The starting design is a 63-residue minibinder that rests its second and third helices against a bacterial DUF2513 domain-containing protein.

Target: MKRDMDLIRAMVIALENSHLNGLPDVDKAEFNYHAQLLIEAGLAEGALAPAQRGIPTAALLWRLTWLGHDFADAIRNDTIWNSAKEKVIKPSASWTFGVLLDFLKLEIRRHIPGLE

Starting binder: SQEERDAFDPTPAARERRFQFALRRNMANLAYAVELNPGLSPGTIGELARQMLEFVEREHRAQ

Co-folded model of the target and the binder:
Amino acid sequence: MKRDMDLIRAMVIALENSHLNGLPDVDKAEFNYHAQLLIEAGLAEGALAPAQRGIPTAALLWRLTWLGHDFADAIRNDTIWNSAKEKVIKPSASWTFGVLLDFLKLEIRRHIPGLE
Amino acid sequence: SQEERDAFDPTPAARERRFQFALRRNMANLAYAVELNPGLSPGTIGELARQMLEFVEREHRAQ
């Protein structure tokens, strides 16, 4: 299963407002895989049930970490998110999460936090 | 509310009330997660509960 960065964005935004055990129209295995990725990346706190075929059989997300909140603040803005997809995600088959974070930090400095 | 006042109160009594509130909230969340995942074994539910308790203690009682 490959990382779906739009799903990552949706999960981080949803988790900011409450705990998260699933999303509408998202397959449970896909949700659980991405929940594991959020915990591993240090963006969220949660619990994972034992995996089957590398995918957790259940996942609970309780809250964003400090880094998770910074990520949510950066990616909530559609302009910043589209820029990250165009400049970091789309043009490189070998982009890393660290590169994406560095890009988002720079974009935050260029924008007033909030609506833009 | 009492929860808002407790968030800023460093006393042991307020710290215990924050822990108890957080524990109740997270237990409700776990129960809901179990309802949404009807195939979970009792052993798996126990492990999820253990992870939840460890988290709540780390966040609200060890401070």

On the binder's second helix, Asn29 and Asn37 hydrogen-bond to target His19 and Lys28. On the third, Leu48, Met52 and Phe55 cover the target's strands around Leu60 and Trp62, while binder Arg58 and Glu59 form salt bridges with target Glu45 and Arg63.

All structures and binding effects here are computed, not measured. Each trial makes swaps in the baseline, the best binder so far.

## Trial 1

Q: Binder Asn26 grazes target Trp62, Asn37 hydrogen-bonds to target Lys28, and Phe55 lies against target Glu45, Trp62 and Arg63. What follows from changing asparagine 26 to aspartate, asparagine 37 to valine and phenylalanine 55 to aspartate?

A: Computed binding goes down, and the swaps are dropped. No reliable pose emerges. Valine cannot make the side-chain hydrogen bond, and Asp55 would put negative charge near target Glu45, so either could contribute.

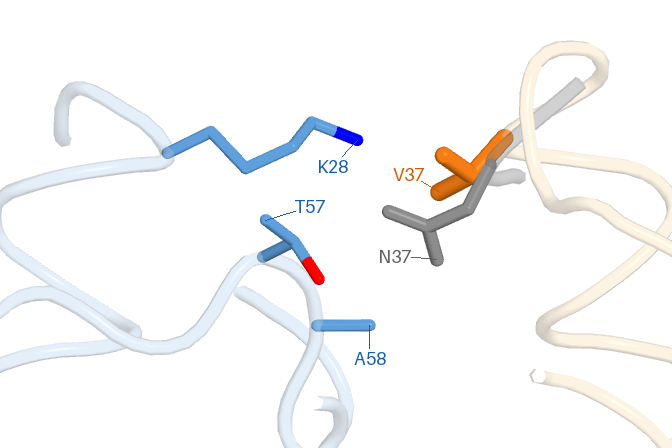
Asparagine 37 (gray) to valine (orange), overlaid on the baseline pose, with target Lys28, Thr57 and Ala58 in blue. In every panel, a dashed line is a polar contact in that particular model; only those that persist from model to model count as bonds in the text.

## Trial 2

Q: Binder Phe8, in a loop, has no lasting target contact, and Tyr32, on the second helix, only brushes target Asn21. What about phenylalanine 8 to asparagine with tyrosine 32 to tryptophan?

A: A large predicted gain makes this the baseline. Trp32 nestles against target Leu20, Asn21, Val26 and Phe31, while Asn8 stays unengaged. The pose shifts: binder Asn29 trades target His19 for Leu20, and binder Asn26 hydrogen-bonds to the backbone of target Trp62. The broader ring probably fills a largely hydrophobic patch, though this trial does not separate the swaps.

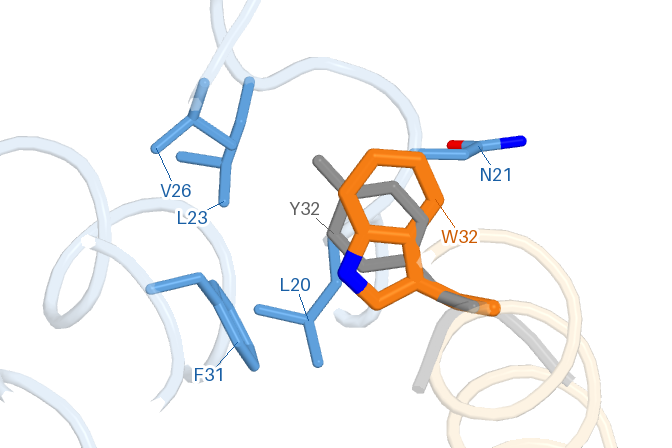
Tyrosine 32 to tryptophan in the new pose, with target Leu20, Asn21, Val26 and Phe31.

## Trial 3

Q: Binder Glu57, on the third helix, makes no persistent contact with the target. How does glutamate 57 to leucine fare?

A: It is predicted to be beneficial and joins the baseline. Leu57 is no more engaged, so contacts do not explain the result.

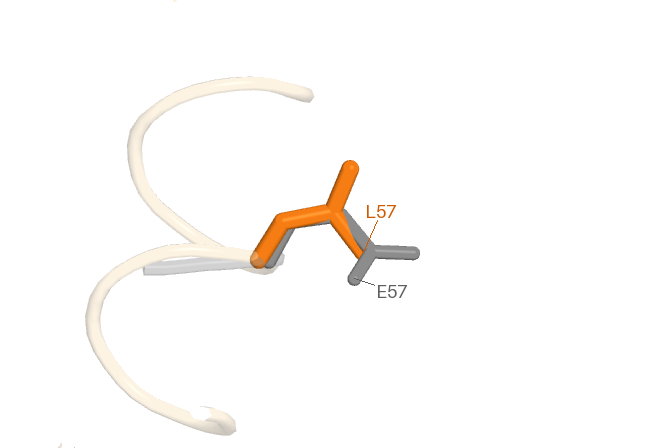
Glutamate 57 to leucine, with no target residue close enough to show.

## Trial 4

Q: Binder Leu36 rests on target Lys28 and Phe31, and binder Leu48 on target Ala47. What is the effect of leucine 36 to phenylalanine plus leucine 48 to serine?

A: The pair is predicted to impair binding severely and is discarded. The binder has no convincing placement. Phenylalanine may crowd its site, or small, polar serine may give up hydrophobic packing.

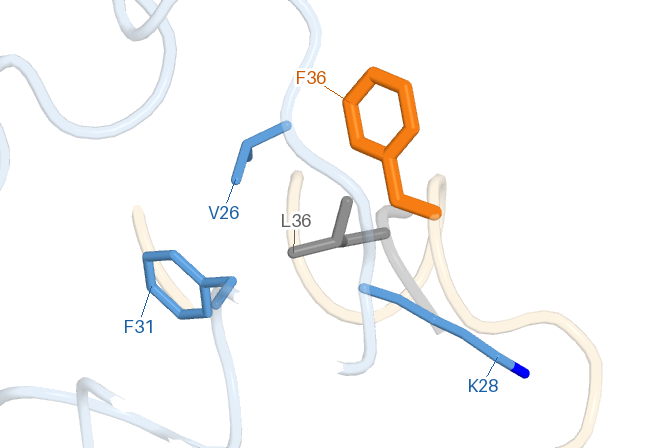
Leucine 36 to phenylalanine, overlaid on the baseline pose near target Val26, Lys28 and Phe31.

## Trial 5

Q: Binder Thr11 lies in a loop with no stable hold on the target. What does threonine 11 to serine do?

A: It is predicted to be neutral, and the baseline keeps threonine. Serine also stays off the target, so this conservative swap probably has little to disturb.

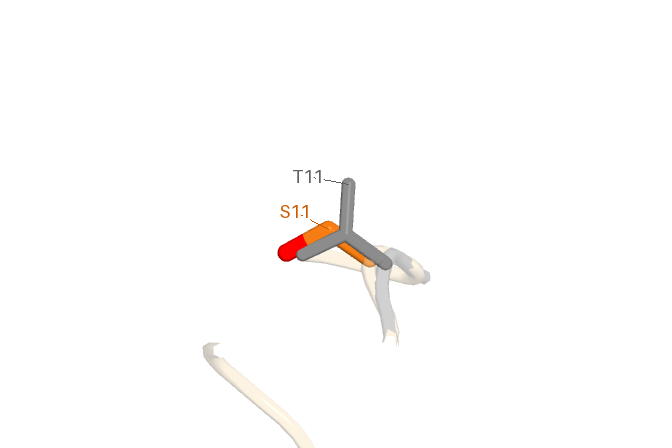
Threonine 11 to serine, with no target residue nearby.

## Trial 6

Q: Binder Asn26 bonds to the backbone of target Trp62, Ala33 skims target Ala59, and Phe55 covers target Glu45, Trp62 and Arg63. What comes of asparagine 26 to isoleucine, alanine 33 to methionine and phenylalanine 55 to tryptophan?

A: The predicted loss is large, so the baseline stands. Met33 reaches target Ala58, Ala59 and Leu60, and Trp55 hydrogen-bonds to target Glu45. However, Ile26 disengages, and binder Glu59 loses its salt bridge to target Arg63. The lost polar contacts may outweigh the additions.

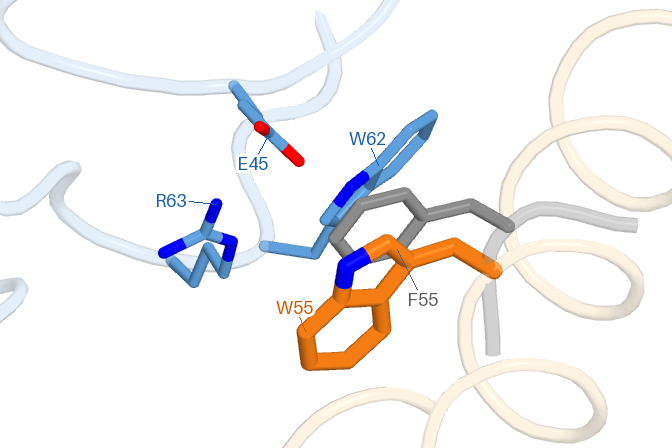
Phenylalanine 55 to tryptophan beside target Glu45, Trp62 and Arg63.

## Trial 7

Q: Binder Ala22 and Gly46 are helical residues off the interface, while Asn26 holds target Trp62. What happens with alanine 22 to serine, asparagine 26 to glutamine and glycine 46 to alanine?

A: Computed binding hardly moves, and none is kept. Gln26, another amide, preserves the backbone hydrogen bond, and the other two remain unengaged. Binder Arg58 gains a salt bridge to target Glu45 while Met52 leaves target Leu60 and Trp62, so the changes may cancel.

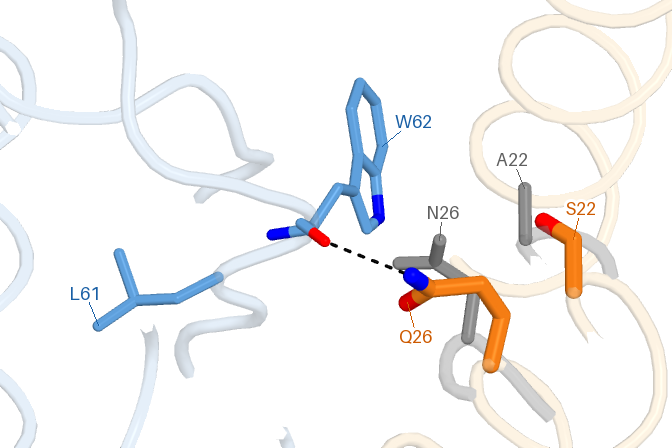
Asparagine 26 to glutamine and alanine 22 to serine, with target Leu61 and Trp62.

## Trial 8

Q: Binder Arg25 touches target Ser18 and bonds to the backbone of target Trp62. Binder Leu30 meets target Leu60, and Leu36 meets target Lys28 and Phe31. How do arginine 25 to lysine, leucine 30 to isoleucine and leucine 36 to valine fare?

A: Together they are predicted to be strongly deleterious and are rejected. Ile30 retains its partner, but Lys25 scarcely reaches target Ser18 and Val36 loses target Phe31. Binder Asn26 also releases target Trp62. Similar chemistry apparently cannot make up for shorter reach.

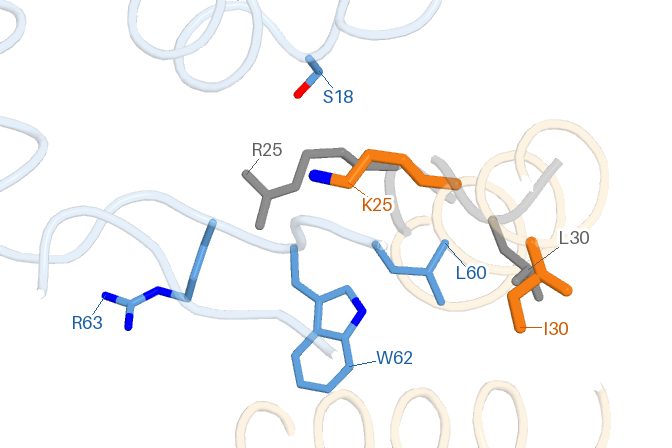
Arginine 25 to lysine and leucine 30 to isoleucine, with target Ser18, Leu60 and Trp62.

## Trial 9

Q: Binder Asn29 touches target Leu20 and bonds to the backbone of target Leu61, while Phe55 covers target Glu45, Trp62 and Arg63. What about asparagine 29 to isoleucine with phenylalanine 55 to asparagine?

A: Computed binding falls steeply, leaving the baseline unchanged. The pose is uncertain, but the likely costs are a side-chain hydrogen bond at 29 and aromatic packing at 55.

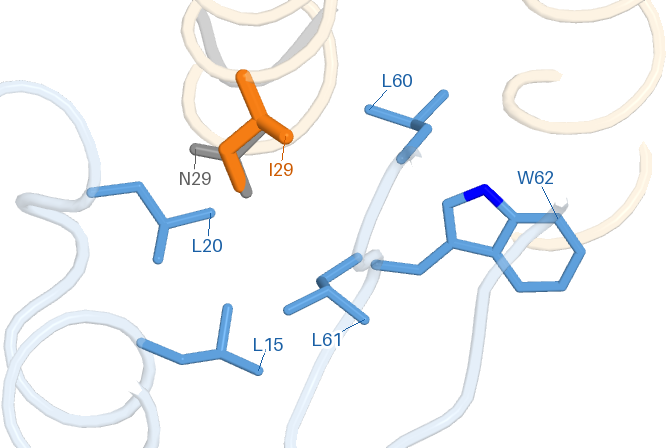
Asparagine 29 to isoleucine, overlaid on the baseline pose near target Leu20, Leu61 and Trp62.

## Trial 10

Q: Binder Trp32 lies against target Leu20, Asn21, Val26 and Phe31. What does tryptophan 32 to leucine do?

A: It brings a large predicted loss, so tryptophan stays. Leu32 finds no lasting partner, binder Leu36 loses target Phe31, and binder Asn26 loses target Trp62. This lone swap suggests that hydrophobicity is insufficient here without tryptophan's size and flat shape.

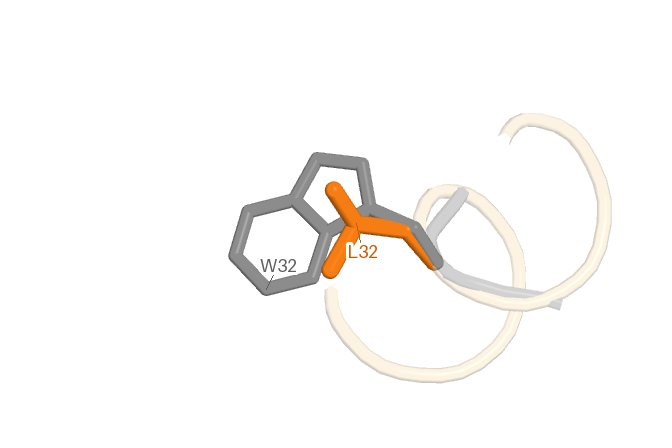
Tryptophan 32 to leucine in the new pose, with no target residue close enough to show.

## Trial 11

Q: Binder Trp32 occupies that same patch, while Asn37 hydrogen-bonds to target Asn32 and touches target Ala58. What follows from tryptophan 32 to threonine and asparagine 37 to serine?

A: They are predicted to impair binding greatly and are set aside. Thr32 reaches only target Asn21, and Ser37 makes just glancing contacts. Binder Asn29 gains hydrogen bonds to target Asn21, apparently too little to offset the smaller side chains.

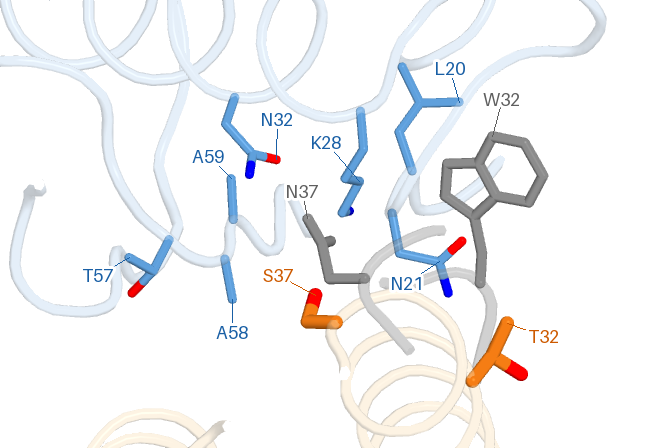
Tryptophan 32 to threonine and asparagine 37 to serine, with target Asn21, Lys28, Asn32 and Ala58.

## Trial 12

Q: Binder Arg25 engages target Ser18 and Trp62, Leu30 rests on target Leu60, and Thr44 grazes target Ala49. What results from arginine 25 to leucine, leucine 30 to tryptophan and threonine 44 to tyrosine?

A: The set is predicted to be highly deleterious and is dropped. Without a dependable pose the cause is unclear, though losing arginine's hydrogen bond and crowding by the new rings are both plausible.

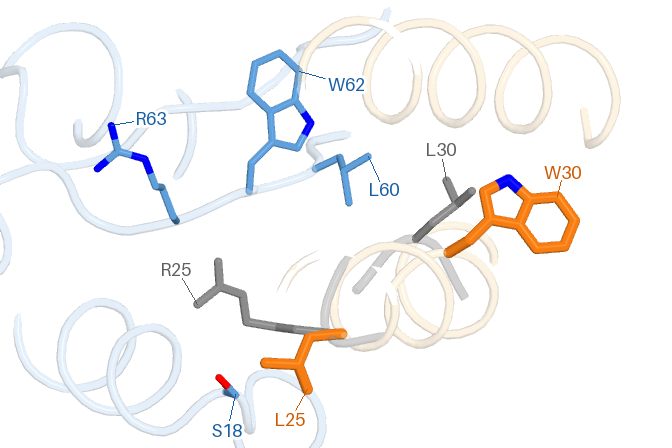
Arginine 25 to leucine and leucine 30 to tryptophan, overlaid on the baseline pose near target Ser18, Leu60 and Trp62.

## Trial 13

Q: Binder Phe21 brushes target Ser18, Asn26 holds target Trp62, and loop residue Pro38 has no regular partner. What about phenylalanine 21 to tyrosine, asparagine 26 to glutamine and proline 38 to glycine?

A: Computed binding goes up, and all three enter the baseline. Gln26 keeps the backbone bond, while Tyr21 and Gly38 sit free of the target. Binder Arg58 pairs with target Glu45, and binder Leu48 moves from target Ala47 to Leu60. Trial 7 shares the glutamine and these shifts without a gain, so contacts alone do not explain this one.

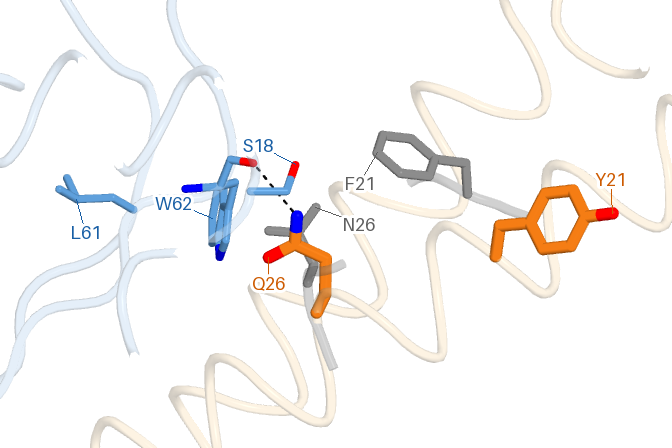
Asparagine 26 to glutamine and phenylalanine 21 to tyrosine, with target Ser18, Leu61 and Trp62.

## Trial 14

Q: Binder Leu30 meets target Leu60, Trp32 covers target Leu20, Asn21 and Phe31, and Met52 skims target Leu60 and Trp62. How do leucine 30 to glutamate, tryptophan 32 to glutamate and methionine 52 to phenylalanine fare?

A: A heavy predicted loss rules them out. No trustworthy pose remains, probably in part because burying charged glutamates against hydrophobic surface is costly.

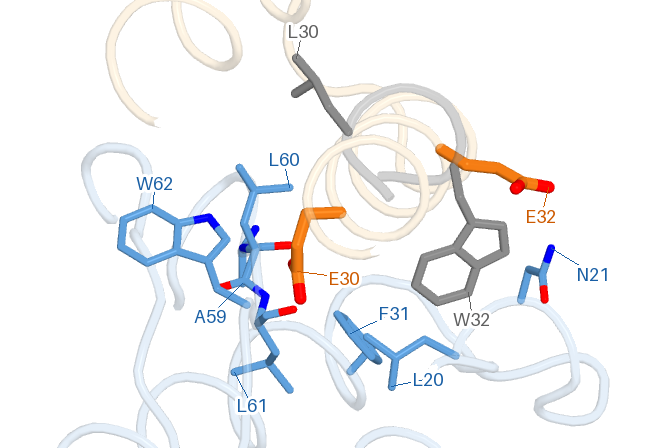
Tryptophan 32 and leucine 30 to glutamate, overlaid on the baseline pose near target Leu20, Phe31 and Leu60.

## Trial 15

Q: Binder Gln26 bonds to target Trp62, and Trp32 covers target Leu20, Asn21 and Phe31. What do glutamine 26 to asparagine and tryptophan 32 to tyrosine do?

A: Computed binding drops sharply, and the baseline holds. Asn26 merely grazes target Trp62, Tyr32 grazes target Asn21, and binder Leu36 loses its packing. Since asparagine serves well alongside Trp32 in earlier baselines, tyrosine is the likelier cause.

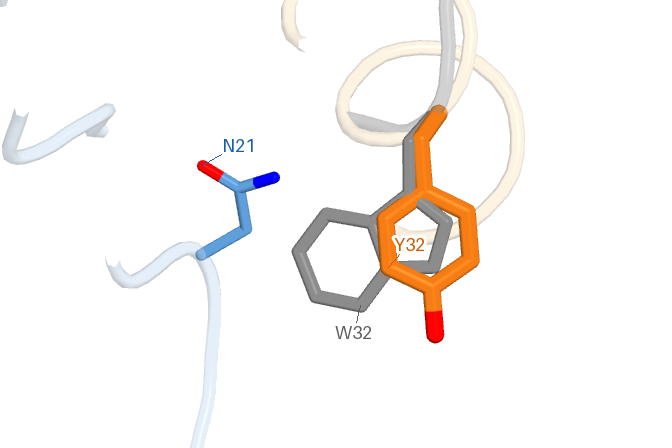
Tryptophan 32 to tyrosine in the new pose, beside target Asn21.

## Trial 16

Q: Binder Asn29 bonds to the backbone of target Leu61, Trp32 fills its patch, and Phe55 leans on target Trp62 and Arg63. What comes of asparagine 29 to valine, tryptophan 32 to tyrosine and phenylalanine 55 to tryptophan?

A: These swaps are predicted to impair binding severely, and none is kept. The model cannot place the binder reliably. The smaller ring at 32 and the missing amide at 29 are likely costs, while the effect of Trp55 is unresolved.

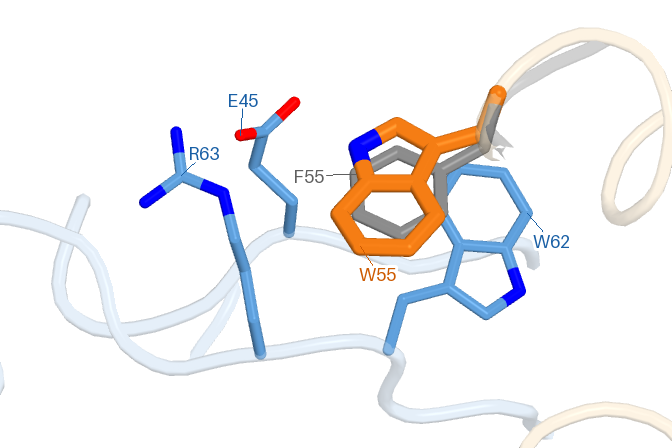
Phenylalanine 55 to tryptophan, overlaid on the baseline pose near target Glu45, Trp62 and Arg63.

## Trial 17

Q: Binder Gln26 holds target Trp62, and loop residue Leu40 rests on target Ala58. What happens with glutamine 26 to leucine and leucine 40 to tyrosine?

A: The predicted loss is large, and both are discarded. No clear pose results. Leucine cannot replace the amide's hydrogen bond, and tyrosine may be too bulky for the loop's site.

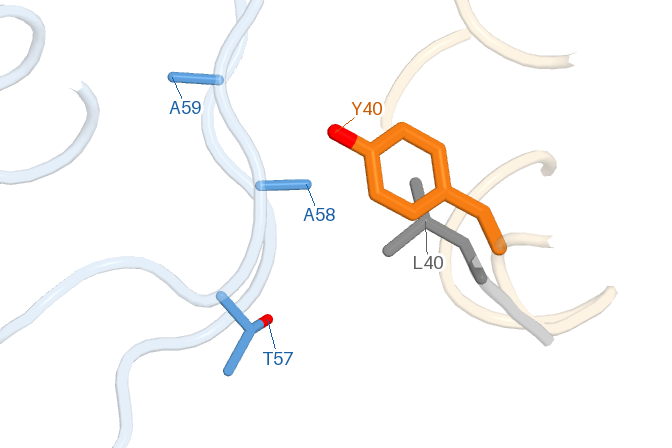
Leucine 40 to tyrosine, with target Thr57, Ala58 and Ala59.

## Trial 18

Q: Binder Leu48, on the third helix, sits against target Leu60. What is the effect of leucine 48 to aspartate?

A: It is predicted to be strongly deleterious, so leucine stays. This swap alone leaves no credible pose, probably because it brings a charge onto hydrophobic strand surface. That also fits the result with polar serine in trial 4.

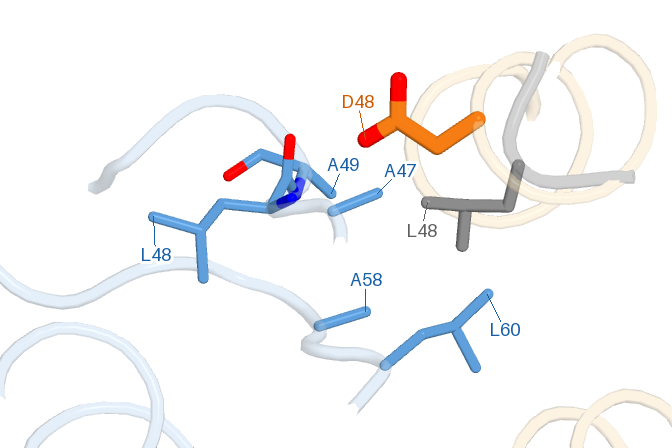
Leucine 48 to aspartate, overlaid on the baseline pose near target Ala47, Ala49 and Leu60.

## What the target wants

The best design comes from trial 13 and shows a large predicted gain over the start. It carries Asn8, Tyr21, Gln26, Trp32, Gly38 and Leu57.

Final binder: SQEERDANDPTPAARERRFQYALRRQMANLAWAVELNGGLSPGTIGELARQMLEFVLREHRAQ

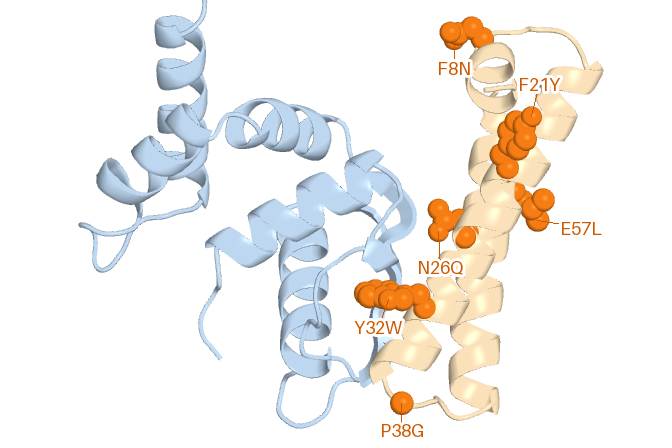
The final complex, with the target pale blue, the binder pale orange and side chains that differ from the start as orange spheres.

The predictions most clearly favor tryptophan at binder position 32, against target Leu20, Asn21 and Phe31, and a hydrophobic residue such as leucine at binder position 48, against target Leu60. Single swaps support both.

Combined swaps suggest keeping amides at binder positions 26, 29 and 37, which hydrogen-bond to the backbones of target Trp62 and Leu61 and to target Asn32. They also favor the binder's long Arg25, its leucines at 30, 36 and 40, and Phe55 over target Trp62 and Arg63. Binder Arg58 and Glu59 add salt bridges, though neither is tested directly.

The predictions disfavor smaller side chains at binder position 32, purely hydrophobic replacements for the amides, and negative charge against the target's hydrophobic patches.